Q: The target is the LOG family protein from Ignisphaera aggregans.

Target sequence: MYYVSIAAYSGHVGENHREAVTRLLDRLRFLCNDIAIVVGGYEGLMKHVVDVALSMGLKVIIIPPIEWEDREFPKQAIVVKTGTTFTVRSIFIVHTSDALIAVGGGSGSLHEILAAYSEGKPVYVLVGTGLPTDMLEKLPDRIDYRIVSSIKKYYDPEELVRDLCVGLLKSKKN

Starting minibinder: MDPASREYPKRIFARFTDPALDVFLETARAIGDQEARDLASIIEEVLQENAERNGGTPRRRHN

A model of the two together, with the target as the first chain:
């Protein structure tokens, strides 16, 4: 079982952005085997990720911050209640994950991207979303003093997923 | 953000090169909410500490 976290905006996004995320999830289901999706909540674009993934028969794990633990979540999703605030909860998301996909977002997504890279988790960023994470396209090829992991940027959801699924197989072939 | 809450993010940012930190800082400033301003403040502190380590005291900050 590979755990793939999806960092997503908690607010509303446009229809083209929602469609790109739907395509991303469809390609994940088709191109990757034995994956679970990890999401930080059930609002805005995060809600779209959860709903689409569940409709496709993917396993979905939600790790909400304590501020959201009393909300209603879909019965098919596995909800992990850590009792921790946003920042500490994001550490659980990152540490559990084999890879992180950022599909566009703000401060929470930025923090999770940085934390995932720091833990040696590969990071795949969808750009062209109109959200601030698009600016990560400006990152140089070498971003640290040691090559701990990667932050790869993609306009095309299918290219992102192909690289991710290949990368999962190479890192965990046993 | 209190000093204890800044230590974990500071350790994350300390791994990155200054050019990468510049991009992260620009991104945080574009977000602009309170959490992003806190992140921006931490990145600025790391960049300042990097400048001091490389043999320069920033001309604006002393005491």
């Amino acid at each position: 079982m590979y755990y793939v976290s999806i960092a997503a905006y908690s607010g509303h996004v446009g229809e083209n952005h929602r469609e790109a995320v739907t395509r991303l999830l469809d390609r994940l289901r088709f191109l990757c085997n034995d994956i679970a999706i990890v999401v930080g909540g059930y609002e805005g674009l995060m809600k779209h990720v959860v709903d689409v993934a569940l409709s496709m028969g993917l396993k979905v794990i939600i790790i909400p911050p304590i501020e959201w633990e009393d909300r209603e979540f879909p019965k098919q999703a596995i909800v992990v209640k850590t009792g921790t605030t946003f920042t500490v909860r994001s550490i659980f998301i990152v540490h559990t994950s084999d890879a992180l996909i950022a599909v566009g977002g703000g401060s929470g997504s930025l923090h999770e991207i940085l934390a995932a890279y720091s833990e040696g988790k590969p990071v795949y960023v969808l750009v062209g979303t109109g959200l601030p994470t698009d600016m990560l396209e400006k990152l140089p090829d070498r971003i640290d003093y040691r090559i701990v992991s990667s932050i790869k940027k993609y306009y095309d959801p299918e290219e992102l997923v192909r690289d991710l699924c290949v990368g999962l197989l190479k890192s965990k072939k046993n | 953000m209190d000093p204890a809450s800044r230590e974990y993010p500071k350790r994350i940012f300390a791994r990155f090169t200054d050019p990468a930190l510049d991009v992260f800082l620009e991104t945080a400033r574009a977000i602009g909410d309170q959490e992003a301003r806190d992140l921006a403040s931490i990145i600025e502190e790391v960049l300042q500490e990097n400048a001091e380590r490389n043999g320069g005291t920033p001309r604006r900050r002393h005491n």

A: All structures and effects described here come from computation, not from experiment.

Q: What does A14I do to the binder?

A: It is predicted to impair binding severely. A14, in the first helix, has no consistent contact with the target, and with isoleucine the binder cannot be placed reliably. Lost contacts cannot explain this, though the branched side chain may disturb the binder's own fold. The starting design remains the template for the next mutant.

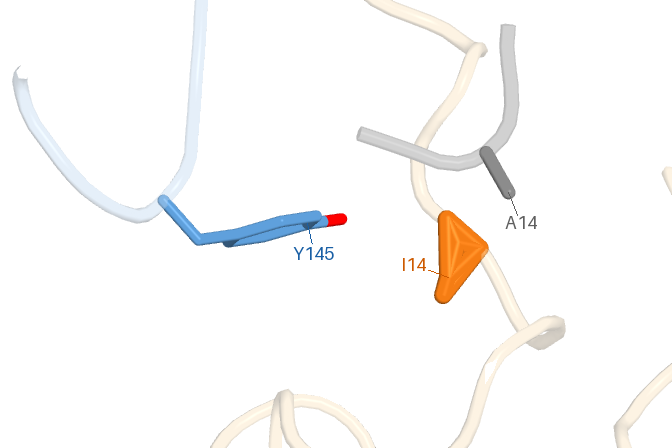
A14I is overlaid on the earlier pose near target Y145, with the old side chain gray, the new one orange and the target blue. Each close-up shows one of several predicted models, with close polar atoms joined by dashes; the description keeps to bonds found in a majority of the models.

Q: What about F24A/E35R?

A: This mutant comes out ahead in the prediction and becomes the template. In the second helix, F24 lay against target L114, L136 and L139, whereas alanine only grazes L110 and L114. In the third, position 35 trades a hydrogen bond to target S107 for arginine's contact with F86. Binder Y8 also gains a hydrogen bond to target E119. These gains may outweigh the lost hydrophobic contact, but neither substitution can be credited alone.

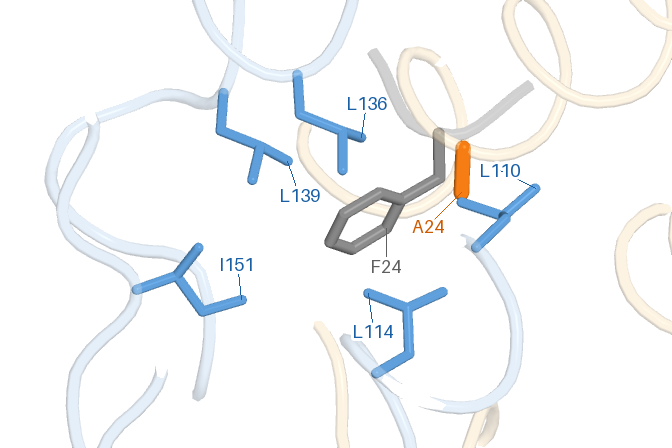
F24A is shown with target L110, L114, L136 and L139.

Q: How does I12V/A20I fare?

A: Predicted binding is about the same, so the template stays. In the first helix, valine keeps target L114 and A115 but loses S118. In the second, isoleucine adds target L139 to alanine's contact with I143. A small loss and a small gain may cancel.

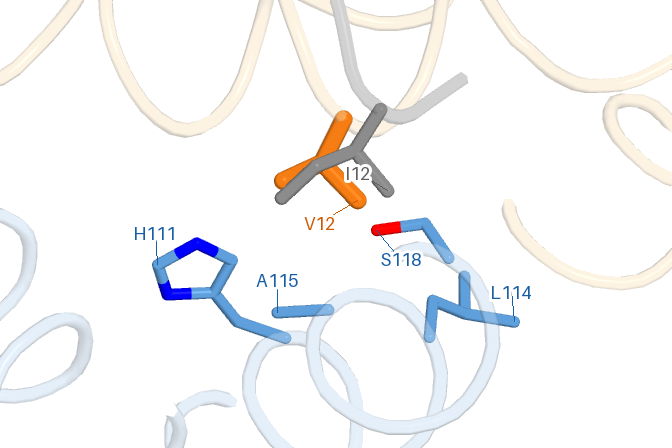
I12V is shown with target L114, A115 and S118.

Q: And A20E?

A: It is expected to hurt badly and is dropped. Position 20 exchanges target I143 for L139, and binder F16 loses I143 too. Since isoleucine was tolerated in the previous pair, the likely problem is a charge among hydrophobic side chains, where it sheds water without gaining a partner.

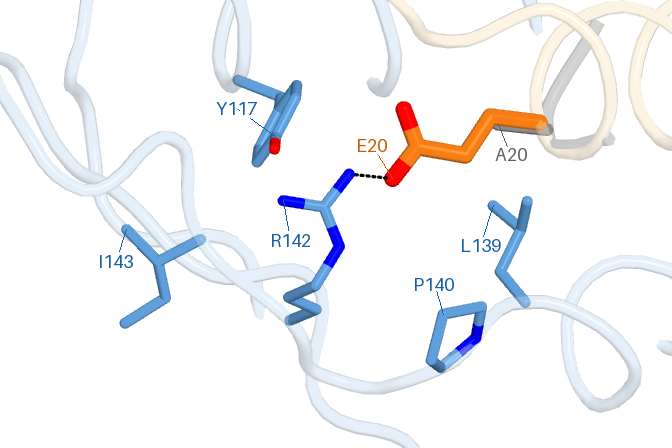
A20E is shown with target L139, P140 and I143.

Q: What happens with D18E/E26L?

A: The pair is predicted to weaken binding and is set aside. Both sit in the second helix. Either acid at 18 only brushes target Y145. E26, however, rested against target M135 and formed a salt bridge with K138, while leaving leucine in its place keeps just a faint touch on M135. That loss is a plausible cause, though it is not isolated.

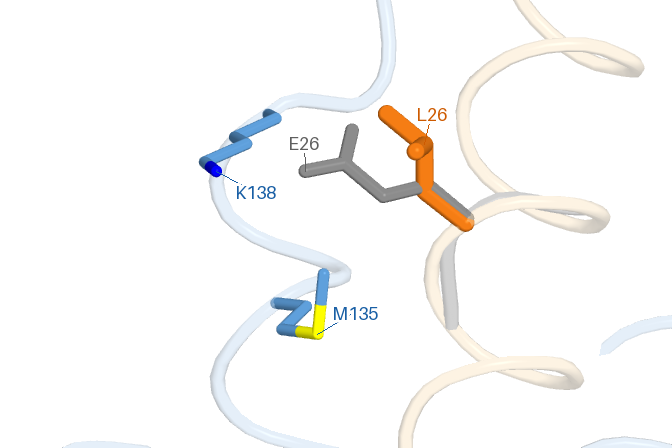
E26L is shown with target M135 and K138.

Q: Does I31V change anything?

A: The prediction is essentially level, and I31 stays. At the end of the second helix, valine retains target G106 and P132 while giving up S107. Isoleucine's extra carbon appears to contribute little.

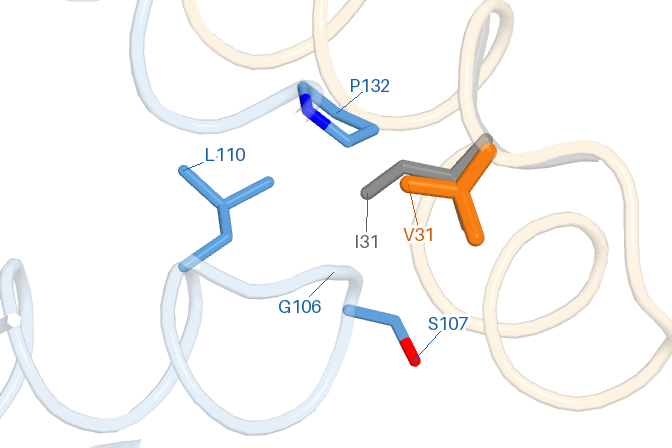
I31V is shown with target G106, S107 and P132.

Q: How about A4F/V23W?

A: It comes out far behind in the prediction and is discarded. Near the binder's N-terminus, phenylalanine firms up a marginal contact with target V88. Tryptophan keeps valine's contacts with target L136 and L139, loses K138, reaches L110 and P140, and hydrogen-bonds to the backbone of M135. Meanwhile binder E26 loses both M135 and its salt bridge. The large ring may crowd its neighbours, although A4F could share the blame.

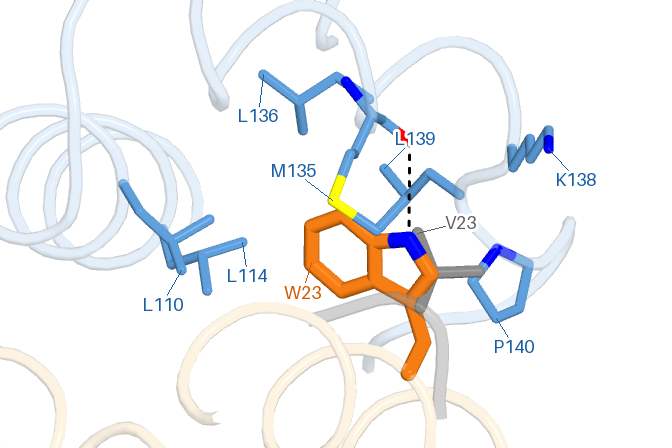
V23W is shown with target L110, M135, L136, K138, L139 and P140.

Q: What does P9F do?

A: It is predicted to strengthen binding greatly, and it joins the template. Proline, in the first helix, touched target T87 and H111; phenylalanine lies against H111 and A115, and binder Y8 now reaches A115 too. The ring probably covers this target helix better. Replacing proline also restores a backbone NH, which may steady the binder's helix.

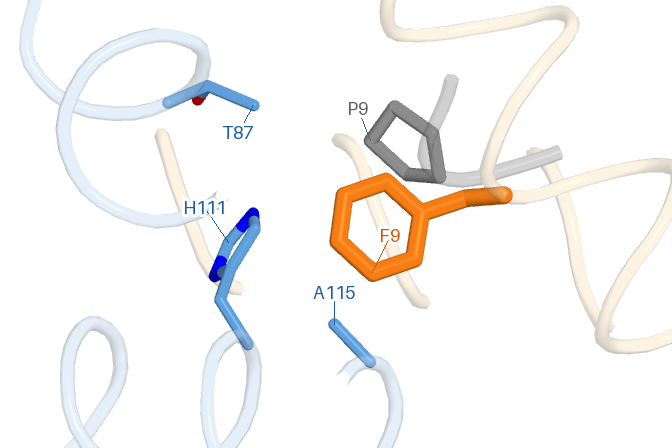
P9F is shown with target T87, H111 and A115.

Q: And T27V/R35G?

A: Together they are expected to hurt, so neither is kept. In the second helix, valine meets the same target residues as threonine: L110, M135 and L136. Glycine gives up arginine's contact with target F86 and only skims S107 and H111. It is the likelier culprit, as it both removes a side chain and tends to loosen helices.

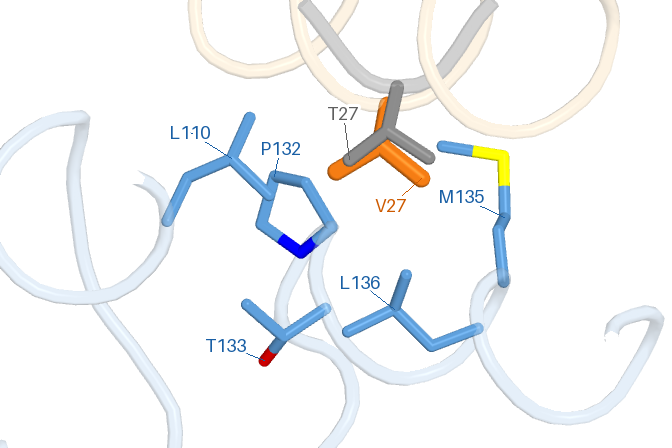
T27V is shown with target L110, P132, M135 and L136.

Q: What comes of R35A/L39R?

A: Predicted binding hardly moves, and the template is unchanged. Alanine also loses target F86. One turn along the third helix, R39 replaces leucine's contacts with target L110 and H111 by hydrogen bonds to T87 and the backbone of S107. These may compensate, so arginine at 35 does not look indispensable.

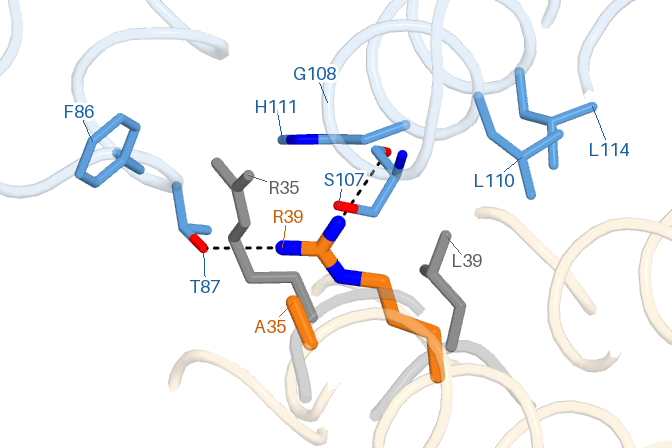
R35A/L39R is shown with target F86, T87, S107, L110 and H111.

Q: What about A30G/R35V?

A: The mutant is predicted to impair binding drastically and is not kept. A30, in the second helix, touched target M135, and R35 touched F86; now no dependable arrangement of the complex emerges. Glycine and valine both favor helices less than the residues they replace, so the fold may suffer, but there are no new contacts to judge by.

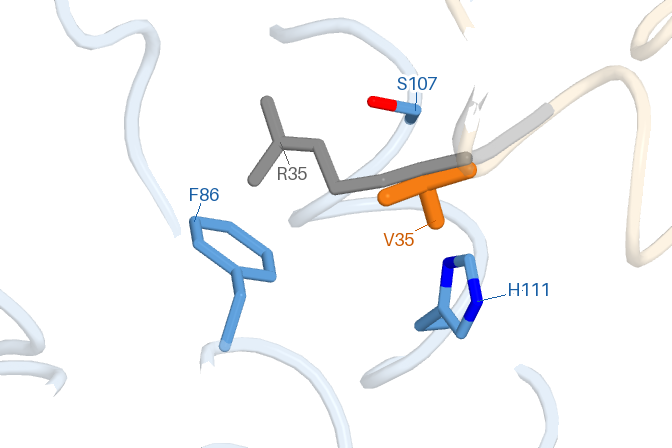
R35V is overlaid on the earlier pose beside target F86, S107 and H111.

Q: How does I12V/I31F do?

A: It falls far behind in the prediction, leaving the template in place. V12 keeps target S118 but loses A115. F31 adds target G105 to isoleucine's contacts with G106, S107, L110 and P132, while binder A30 loses M135. Because I12V was tolerated in an earlier pair, the suspect is the ring, perhaps too bulky to sit so close to the target's backbone.

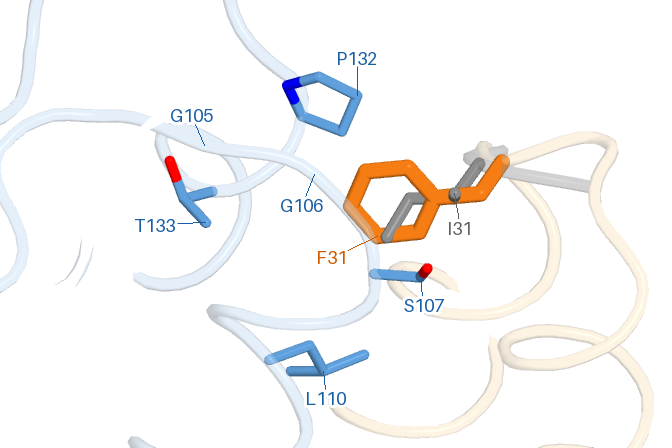
I31F is shown with target G105, G106, S107, L110 and P132.

Q: And A20I/A28F?

A: These are expected to hurt a great deal and are dropped. I20 keeps target I143 and swaps P140 for L139. In the same helix, A28 scarcely reached target L110, whereas phenylalanine presses against L110 and L114. Binder R15 and T17 lose hydrogen bonds to the backbone of target Y145 and R142, respectively. With A20I tolerated before, the ring at 28 may be levering the binder off that loop.

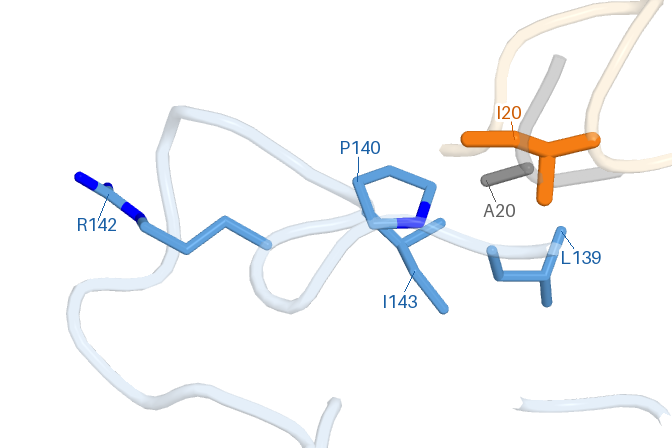
A20I is shown with target L139, P140 and I143.

Q: What does T17M/A24F do?

A: It is predicted to improve binding and becomes the template. In the loop after the first helix, methionine loses threonine's hydrogen bond to target R142 but lies along R142 through Y145, keeping the backbone hydrogen bond with I143. The restored F24 turns a slight touch on target L110 into contact with L110, L114, L136 and L139. Filling that hydrophobic patch plausibly helps, so F24A may have been a passenger earlier, though the contributions are not separated.

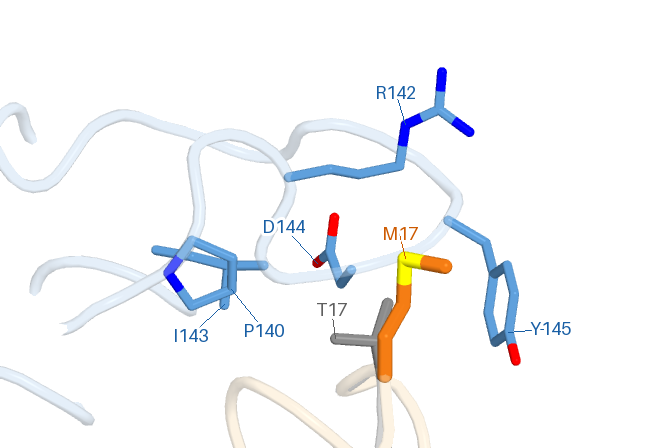
T17M is shown with target R142, I143, D144 and Y145.

Q: What about I12V/L39F?

A: This pair is predicted to weaken binding and is left out. V12 loses target L114, while F39 meets L110, H111 and L114 just as leucine did. Binder Y8 loses target I91 and A115, and F9 loses T87. The larger ring may nudge the first helix aside, or the smaller valine may matter more in this setting.

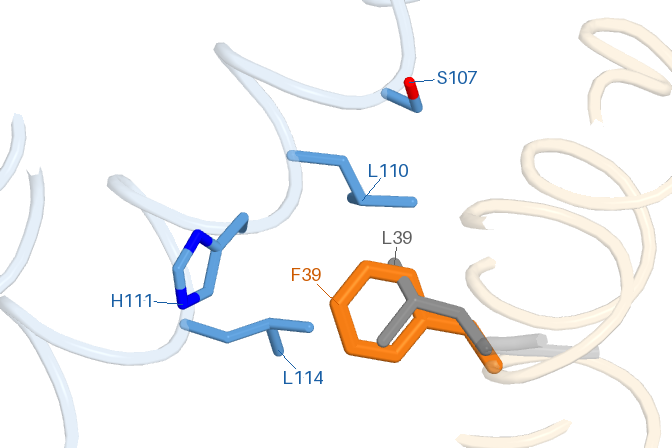
L39F is shown with target L110, H111 and L114.

Q: How does F9Y/M17S compare?

A: It roughly ties in the prediction, so the template stands. Tyrosine keeps target H111 and L114, loses T87, and hydrogen-bonds to the backbone of H111. Serine gives up methionine's broad contact but bonds to the backbone of target R142 and preserves the backbone link with I143. That link, common to threonine, methionine and serine, may matter more than the side chain.

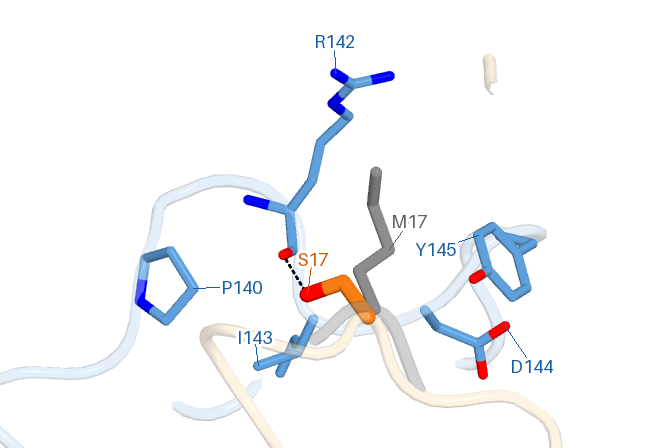
M17S is shown with target R142, I143, D144 and Y145.

Q: And F16L/E26Q?

A: No clear change in binding is predicted, and neither is adopted. In the loop, leucine keeps target I143 but loses phenylalanine's contacts with L114 and Y117. Glutamine forfeits the salt bridge and only brushes target M135 and K138. The contacts do not explain the tie, which casts doubt on the salt bridge as the reason D18E/E26L fell behind.

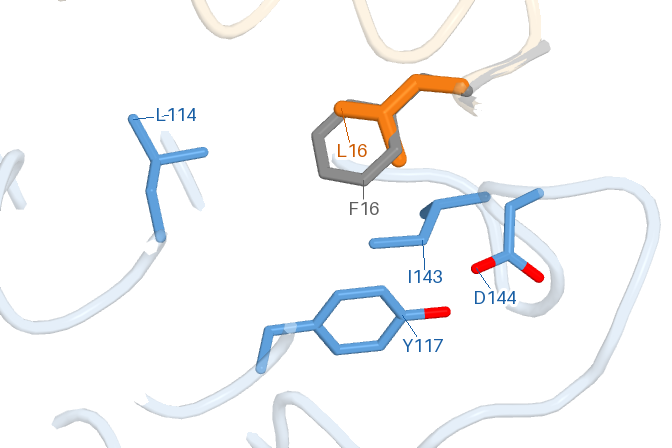
F16L is shown with target L114, Y117 and I143.

Q: What happens with V23L/T27V?

A: Predicted binding stays about level, as does the template. L23 keeps target K138 and L139 but loses L136. V27 matches threonine's contacts with target L110, P132 and M135. The two have nearly the same shape, which suggests that the hydroxyl is dispensable.

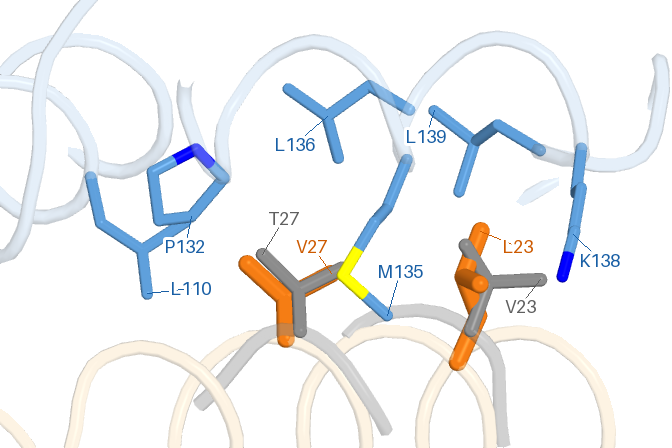
V23L/T27V is shown with target L110, P132, M135, L136, K138 and L139.

Q: And R15G/T27V?

A: This is also predicted to make little difference and is not carried forward. At the end of the first helix, R15 formed a salt bridge with target D144 but lay against the positive R146. Glycine loses both and makes a backbone hydrogen bond with target Y145, so attraction and repulsion may have been offsetting each other. V27 adds target L136 as binder V23 loses it.

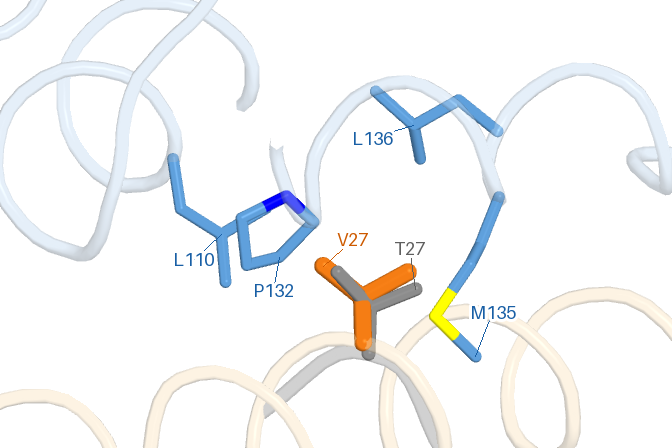
T27V is shown with target L110, P132, M135 and L136.

Q: Which design is best overall?

A: The last template, which carries P9F/T17M/E35R with F24 restored, comes out far ahead of the start in the prediction, and its interface is modelled with confidence.

Final sequence: MDPASREYFKRIFARFMDPALDVFLETARAIGDQRARDLASIIEEVLQENAERNGGTPRRRHN

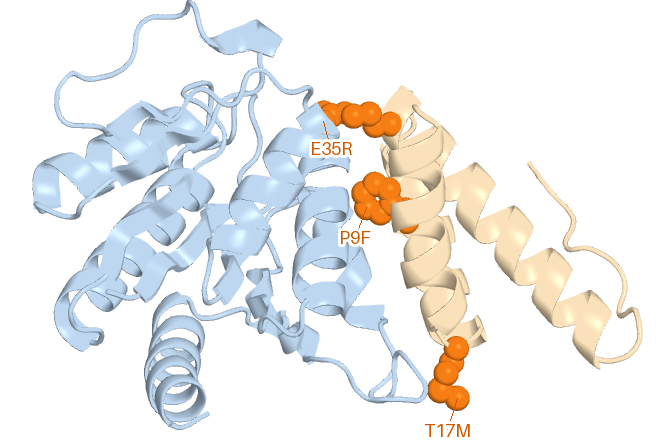
The final complex has the target in pale blue, the binder in pale orange and side chains that differ from the start as orange spheres.

Q: What does this target want from a binder?

A: The predictions favor hydrophobic cover over target L110, H111, L114, L136 and L139. The clearest gain is an aromatic ring at binder position 9, beside target H111. Binder Y8, I12, F13, F24 and L39 fill out the interface, with modestly sized side chains at 23, 27 and 31.

Along the target's loop, they favor a backbone hydrogen bond from binder position 17 to target I143, and a nonpolar residue at 20. Binder R35 suits target F86 but can be traded for other contacts, and neither salt bridge, from binder R15 or E26, appears essential.

They argue against isoleucine at binder position 14 and glutamate at 20. Less certainly, because these came in pairs, they disfavor large rings at 23, 28, 31 and 39, and glycine or valine replacing the helical A30 and R35. Extra contacts alone are no guarantee, since several bulky substitutions touch more of the target in mutants predicted to bind much more weakly.